# Side-chain preferences of a minibinder against a barstar domain protein

The target is a *Chryseobacterium* protein containing a barstar (barnase inhibitor) domain. Its binding site is largely helical, centred on the stretch from Asp31 to Ala43. Target residues between Asn17 and Phe28 form one flanking region, and Tyr82, Arg85 and Tyr88 belong to another.

Target sequence: MDKSKRVSKSSGYETNNEINEKNIWKSFKKDELQGWLVYALHAHNPKINRENISIQIDGNEFHSLDGFFCTLGEEIHGVSGYFGRSLYALYDCLREDFGVKSISELNWINHKRSKKILKTKFIQIVQIFEDHNIKVLLN

The binder has 78 residues and meets this site through helix 1, helix 3 and its C-terminal loop.

Starting sequence: MDLKTIKRLLREGYAIYNAVVSGEPTLEQAEEAIEAYRQAHPDDPEVQRLLDIAERFVRQVAASLAEGVTPEEDERYR

All structures and binding outcomes here are computed rather than measured. Each trial makes one or more replacements in the parent, meaning the best design so far.

## Helix 1 and the central target surface

The first trial is Lys7Leu+Gln60Asn. Binder Lys7 hydrogen-bonds to the backbone of target Ser27 and lies against Ser27, Phe28 and Glu32, while binder Gln60 touches target Leu41. The pair is predicted to hurt binding severely. No reliable pose emerges, and this trial alone cannot divide the loss between the replacements.

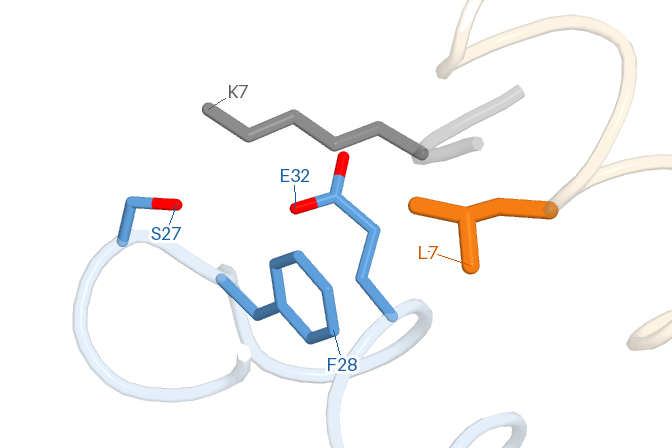
Lys7Leu is overlaid on the parent's pose, with the old side chain gray, the new one orange, and target Ser27, Phe28 and Glu32 blue. Dashes in these pictures mark polar contacts in a single prediction; the discussion ignores those that don't recur across predictions.

Tyr17Arg replaces a helix 1 ring that rests on target Val38. When binding is evaluated, the prediction is far poorer than for the parent. The complex cannot be placed with confidence, but a flexible, charged arginine plausibly covers the nonpolar valine less well than an aromatic ring does.

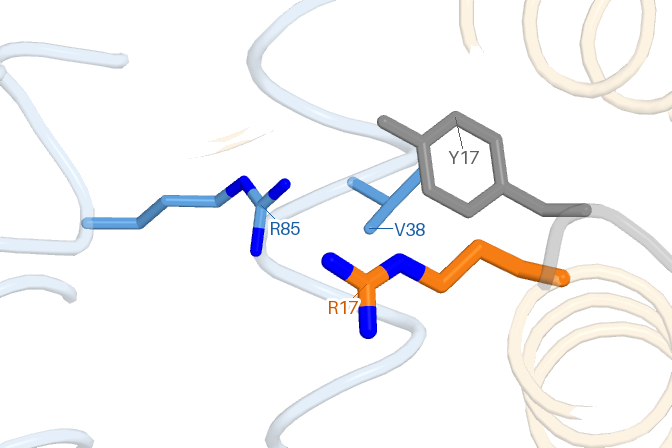
Tyr17Arg is shown with target Val38 and Arg85.

Ile6Val+Arg11Tyr alters two helix 1 residues: Ile6, which touches target Ile19, and Arg11, which forms a salt bridge with target Glu32. Against the parent, the pair likely loses on predicted binding, and by a wide margin. Its pose is uncertain. Valine offers less nonpolar surface and tyrosine lacks the positive charge, so either replacement could be responsible.

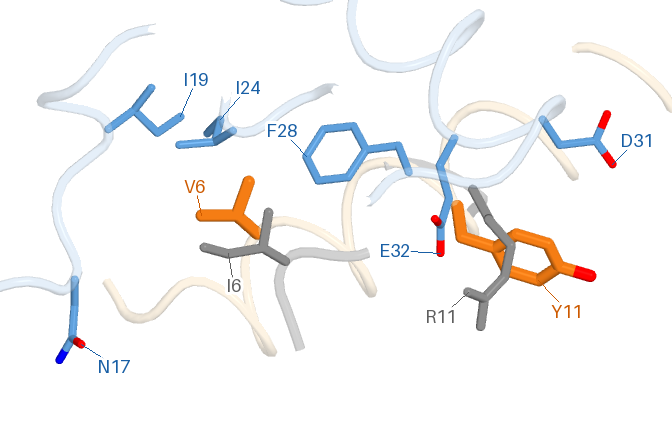
Ile6Val+Arg11Tyr is shown with target Asn17, Ile19, Ile24, Phe28, Asp31 and Glu32.

## Helix 3 beside target Tyr39 and His42

Glu46Gln+Phe57Gly changes helix 3, where Glu46 has no steady target contact and Phe57 lies on target Gly35, Val38 and Tyr39. Carrying both replacements, the modelled complex appears more stable, and this variant becomes the parent.

The pose shifts, with Gln46 only grazing target Glu18 and Gly57 grazing target His42. Binder Arg49 gains a salt bridge to target Glu18, while binder Met1 and Ile53 reach target Ile19 and His42, respectively. In exchange, binder Arg56 loses its Glu18 bridge and His42 packing, and binder Gln60 leaves target Leu41. Removing the bulky ring may let the helix settle differently, although neither replacement is tested alone.

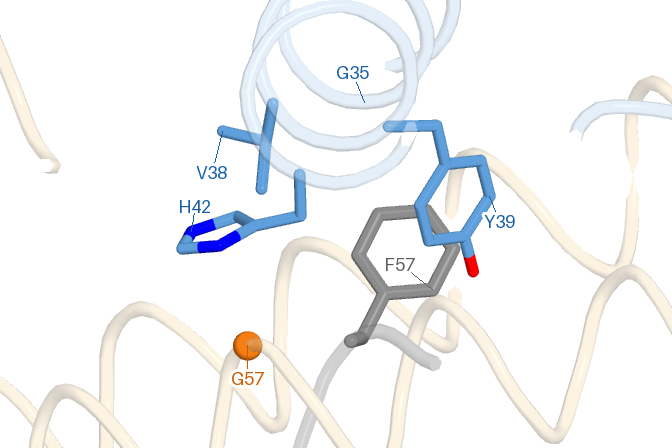
Phe57Gly is shown with target Gly35, Val38, Tyr39 and His42.

Ile53Leu moves the branch point of a helix 3 side chain that contacts target Tyr39, His42 and Ala43. Given this replacement, binding is expected to diminish. Leu53 keeps the Tyr39 and Ala43 contacts but loses His42, suggesting that shape matters here even when size and hydrophobicity are conserved.

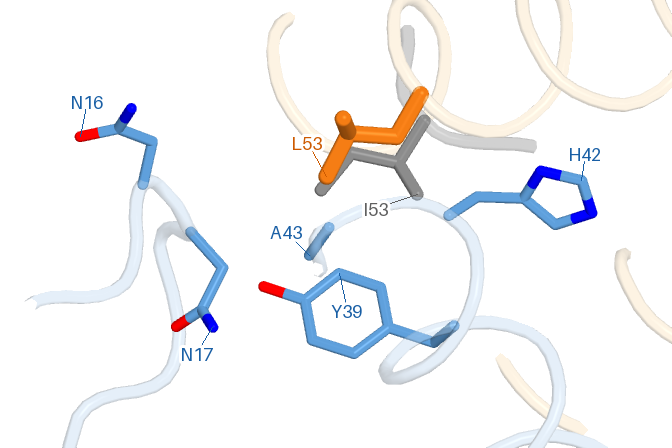
Ile53Leu is shown with target Asn16, Asn17, Tyr39, His42 and Ala43.

Consider Gly57Thr, which adds a side chain where the binder only brushes target His42. It is predicted to hurt binding. Thr57 now rests on His42, and binder Tyr17 gains a hydrogen bond to target Arg85. However, binder Gln60 no longer packs against His42, and binder Met1 leaves target Ile19. The added bulk may disturb the fit of neighbouring residues.

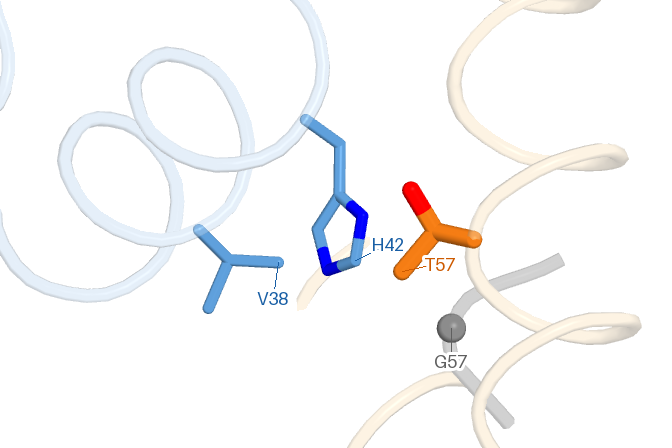
Gly57Thr is shown with target Val38 and His42.

## Contacts spanning target Ser27 to His42

Lys7His exchanges the helix 1 lysine that bonds to the target Ser27 backbone and lies along Phe28 and Glu32. Evaluation predicts weaker binding. His7 still touches Phe28 and hydrogen-bonds to Glu32, but the Ser27 contact disappears, as does the hydrogen bond from binder Tyr14 to target Gln34. Histidine probably lacks the reach, and the dependable positive charge, that suit lysine to this spot.

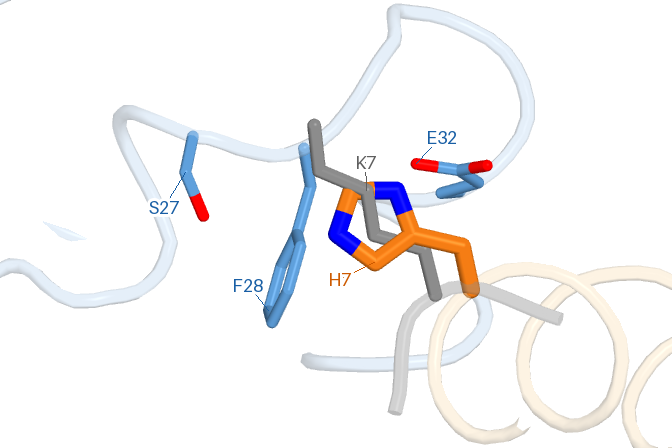
Lys7His is shown with target Ser27, Phe28 and Glu32.

Gly57Asn introduces an amide in helix 3, where glycine scarcely meets target His42. Against the parent, it likely loses heavily on predicted binding. Asn57 touches and hydrogen-bonds to His42, but binder Gln60 loses both of those interactions, and binder Met1 leaves target Ile19. As with threonine, the new contact seems to come at the expense of existing ones.

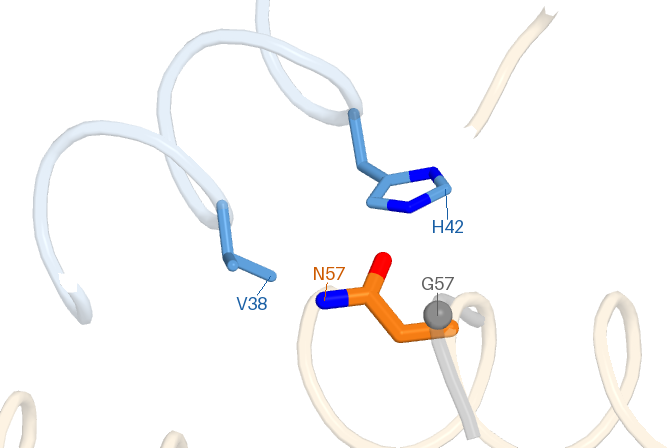
Gly57Asn is shown with target Val38 and His42.

Met1Arg+Ile53Trp replaces the binder's N-terminal residue, which touches target Ile19, and the isoleucine seated on target Tyr39, His42 and Ala43. Carrying this pair, the modelled complex appears less stable. Arg1 forms a salt bridge with target Glu21, while Trp53 covers target Val38 and Tyr39 but misses His42 and Ala43. Binder Arg49 also loses its bridge to target Glu18. Tryptophan may fit the isoleucine's place poorly, though its effect cannot be separated from that of Arg1.

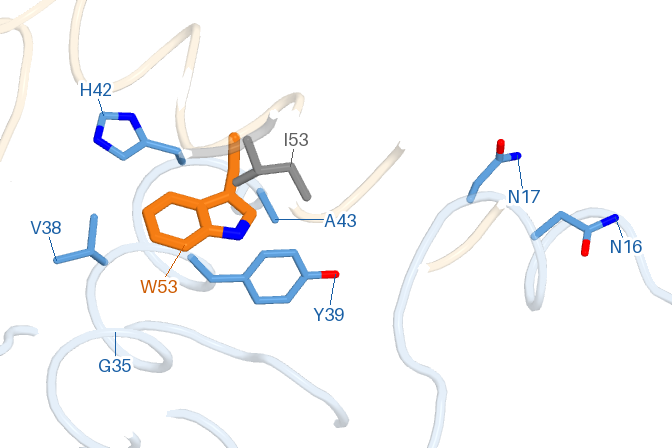
Ile53Trp is shown with target Asn16, Asn17, Gly35, Val38, Tyr39, His42 and Ala43.

Lys7Thr+Tyr14Thr shortens two helix 1 side chains. Lys7 spans target Ser27, Phe28 and Glu32, while Tyr14 hydrogen-bonds to target Gln34 and covers Gly35 and Val38. Given both replacements, binding is expected to fall sharply. No dependable pose is obtained. Threonine probably reaches neither set of partners and is less suited to helices, but the individual costs are unknown.

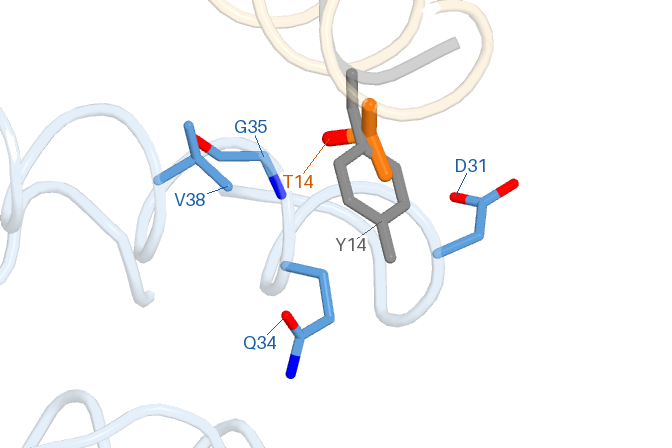
Tyr14Thr is shown with target Asp31, Gln34, Gly35 and Val38.

Consider now Lys7Leu alone, again at the position facing target Ser27, Phe28 and Glu32. It is predicted to hurt binding greatly, and the binder's placement becomes uncertain. In this parent, therefore, the loss needs no contribution from Gln60Asn. The likely reason is that leucine's side chain can neither donate a hydrogen bond to the target backbone nor complement the nearby glutamate.

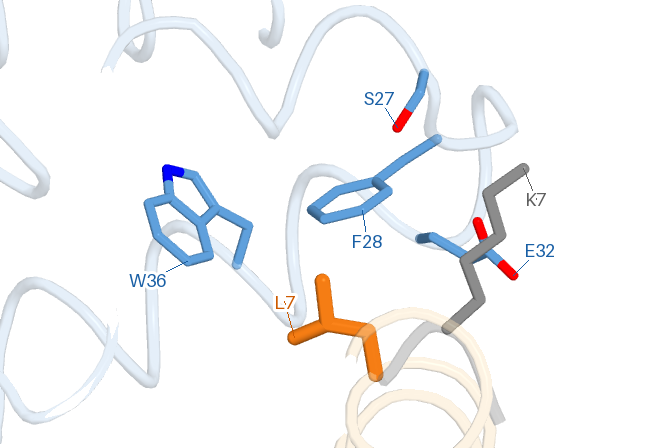
Lys7Leu is shown with target Ser27, Phe28, Glu32 and Trp36.

Tyr17Trp+Gln60Ile changes two binder residues that both touch and hydrogen-bond to target His42, with Tyr17 also covering target Val38. On evaluation, the pair lowers predicted binding. Trp17 retains Val38 and the His42 hydrogen bond and adds target Arg85, whereas Ile60 makes only marginal contact with His42. A looser hold on the histidine could explain the result, without singling out either replacement.

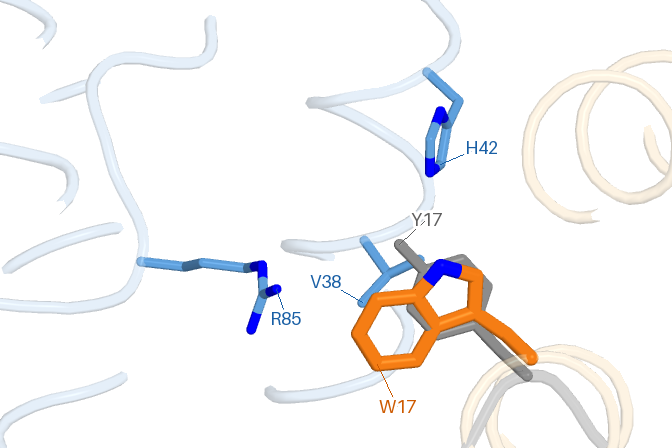
Tyr17Trp is shown with target Val38, His42 and Arg85.

## The target's Asn17–Ile19 loop and central helix

Arg49Tyr replaces the helix 3 arginine that lies against target Glu18 and forms a salt bridge with it. Against the parent, it likely wins on predicted binding, and it is carried forward. Tyr49 contacts target Asn17, Glu18 and Tyr39, spanning loop and helix. This broader packing may outweigh the lost salt bridge and the departure of binder Met1 from target Ile19. A close approach of like charges, binder Glu75 and target Glu96, also disappears.

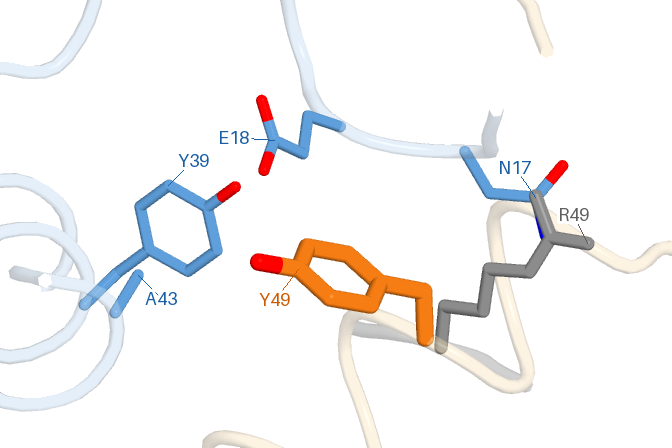
Arg49Tyr is shown with target Asn17, Glu18, Tyr39 and Ala43.

Tyr14Trp enlarges the helix 1 ring that bonds to target Gln34 and lies over Gly35 and Val38. Carrying it, the modelled complex appears less stable than the parent. Trp14 preserves these contacts and adds target Arg85, so its own interactions do not explain the loss. The cost may be indirect: binder Gln60 loses its packing against target His42, and binder Glu75 again approaches target Glu96.

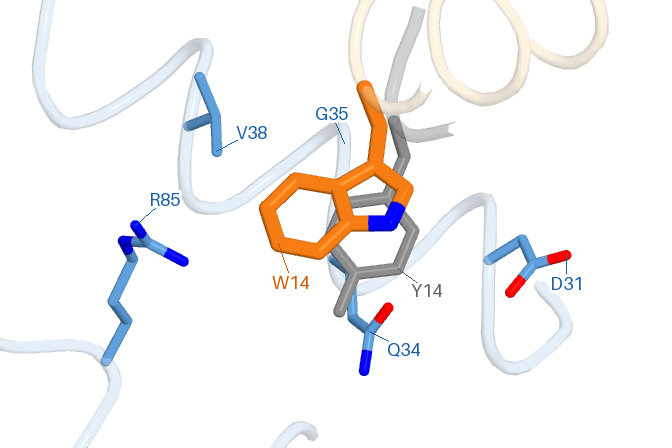
Tyr14Trp is shown with target Asp31, Gln34, Gly35, Val38 and Arg85.

Tyr49Glu+Glu72Asp replaces the ring resting on target Asn17, Glu18 and Tyr39, together with a binder loop residue that skims target Tyr88. Given this pair, weaker binding is expected. Glu49 only brushes target Ile19 and Tyr39, and Asp72 has no persistent contact. Losing the ring and placing an acid near target Glu18 is a plausible cause, although position 72 may contribute.

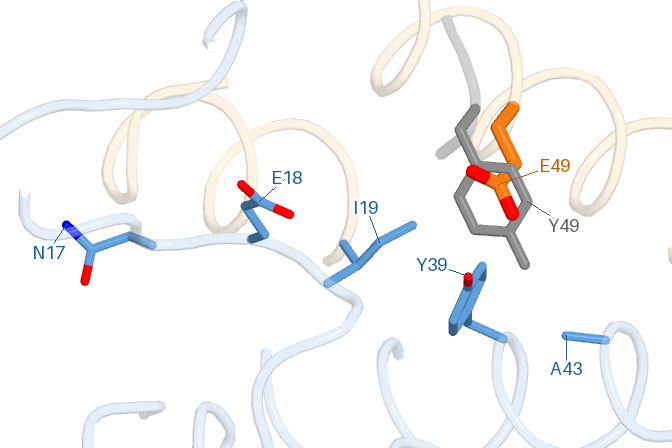
Tyr49Glu is shown with target Asn17, Glu18, Ile19, Tyr39 and Ala43.

Consider Ile6Leu, at a helix 1 position that in this parent only lightly touches target Ile19, Ile24 and Phe28. It is predicted to help binding greatly and is retained. Leu6 packs against all three, binder Met1 regains target Ile19, and binder Arg78 adds a backbone hydrogen bond to target Tyr82, although binder Leu50 leaves Ile19. Branching farther from the backbone probably lets leucine fill this hydrophobic patch more fully.

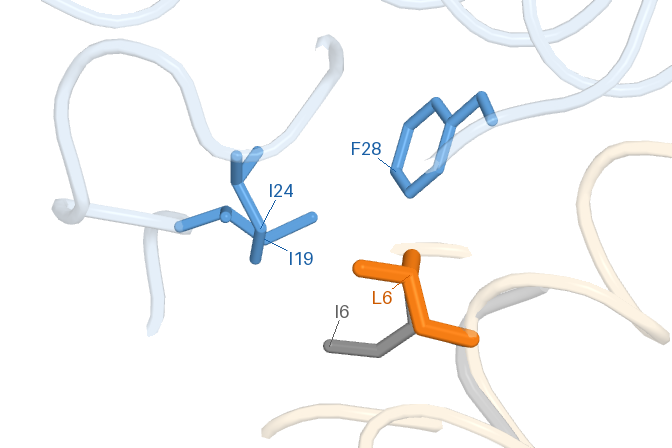
Ile6Leu is shown with target Ile19, Ile24 and Phe28.

## The interface as a whole

The best design overall carries Ile6Leu+Glu46Gln+Arg49Tyr+Phe57Gly. Its predicted binding is far better than that of the starting design, and its interface is modelled with confidence.

Final sequence: MDLKTLKRLLREGYAIYNAVVSGEPTLEQAEEAIEAYRQAHPDDPQVQYLLDIAERGVRQVAASLAEGVTPEEDERYR

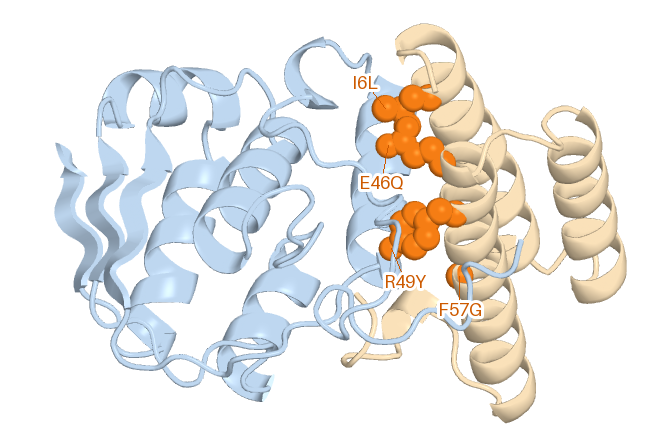
The final complex is shown with the target pale blue, the binder pale orange, and side chains that differ from the start as orange spheres.

On binder helix 1, the predictions favor leucine at position 6 for the target's Ile19, Ile24 and Phe28 patch, and lysine at 7 for the Ser27 backbone and nearby Glu32. They favor tyrosines at 14 and 17, which cover target Val38 and hydrogen-bond to Gln34 and His42, respectively. Binder Arg11 supplies a salt bridge to target Glu32, though it is tested only in a pair. Binder Leu10, which is never varied, adds nonpolar contact with target Phe28, Gly35 and Trp36.

On helix 3, the predictions favor tyrosine at 49 between the target loop and Tyr39, isoleucine at 53 against target Tyr39, His42 and Ala43, and glycine at 57, which appears to leave room for binder Gln60 beside that histidine. Support for glutamine at 46 and 60 comes only from paired replacements.

The predictions disfavor leucine or histidine at binder position 7, tryptophan at 14, arginine at 17, leucine at 53, and threonine or asparagine at 57. They also caution against treating leucine and isoleucine as interchangeable, or judging a new contact without asking which existing contacts it displaces.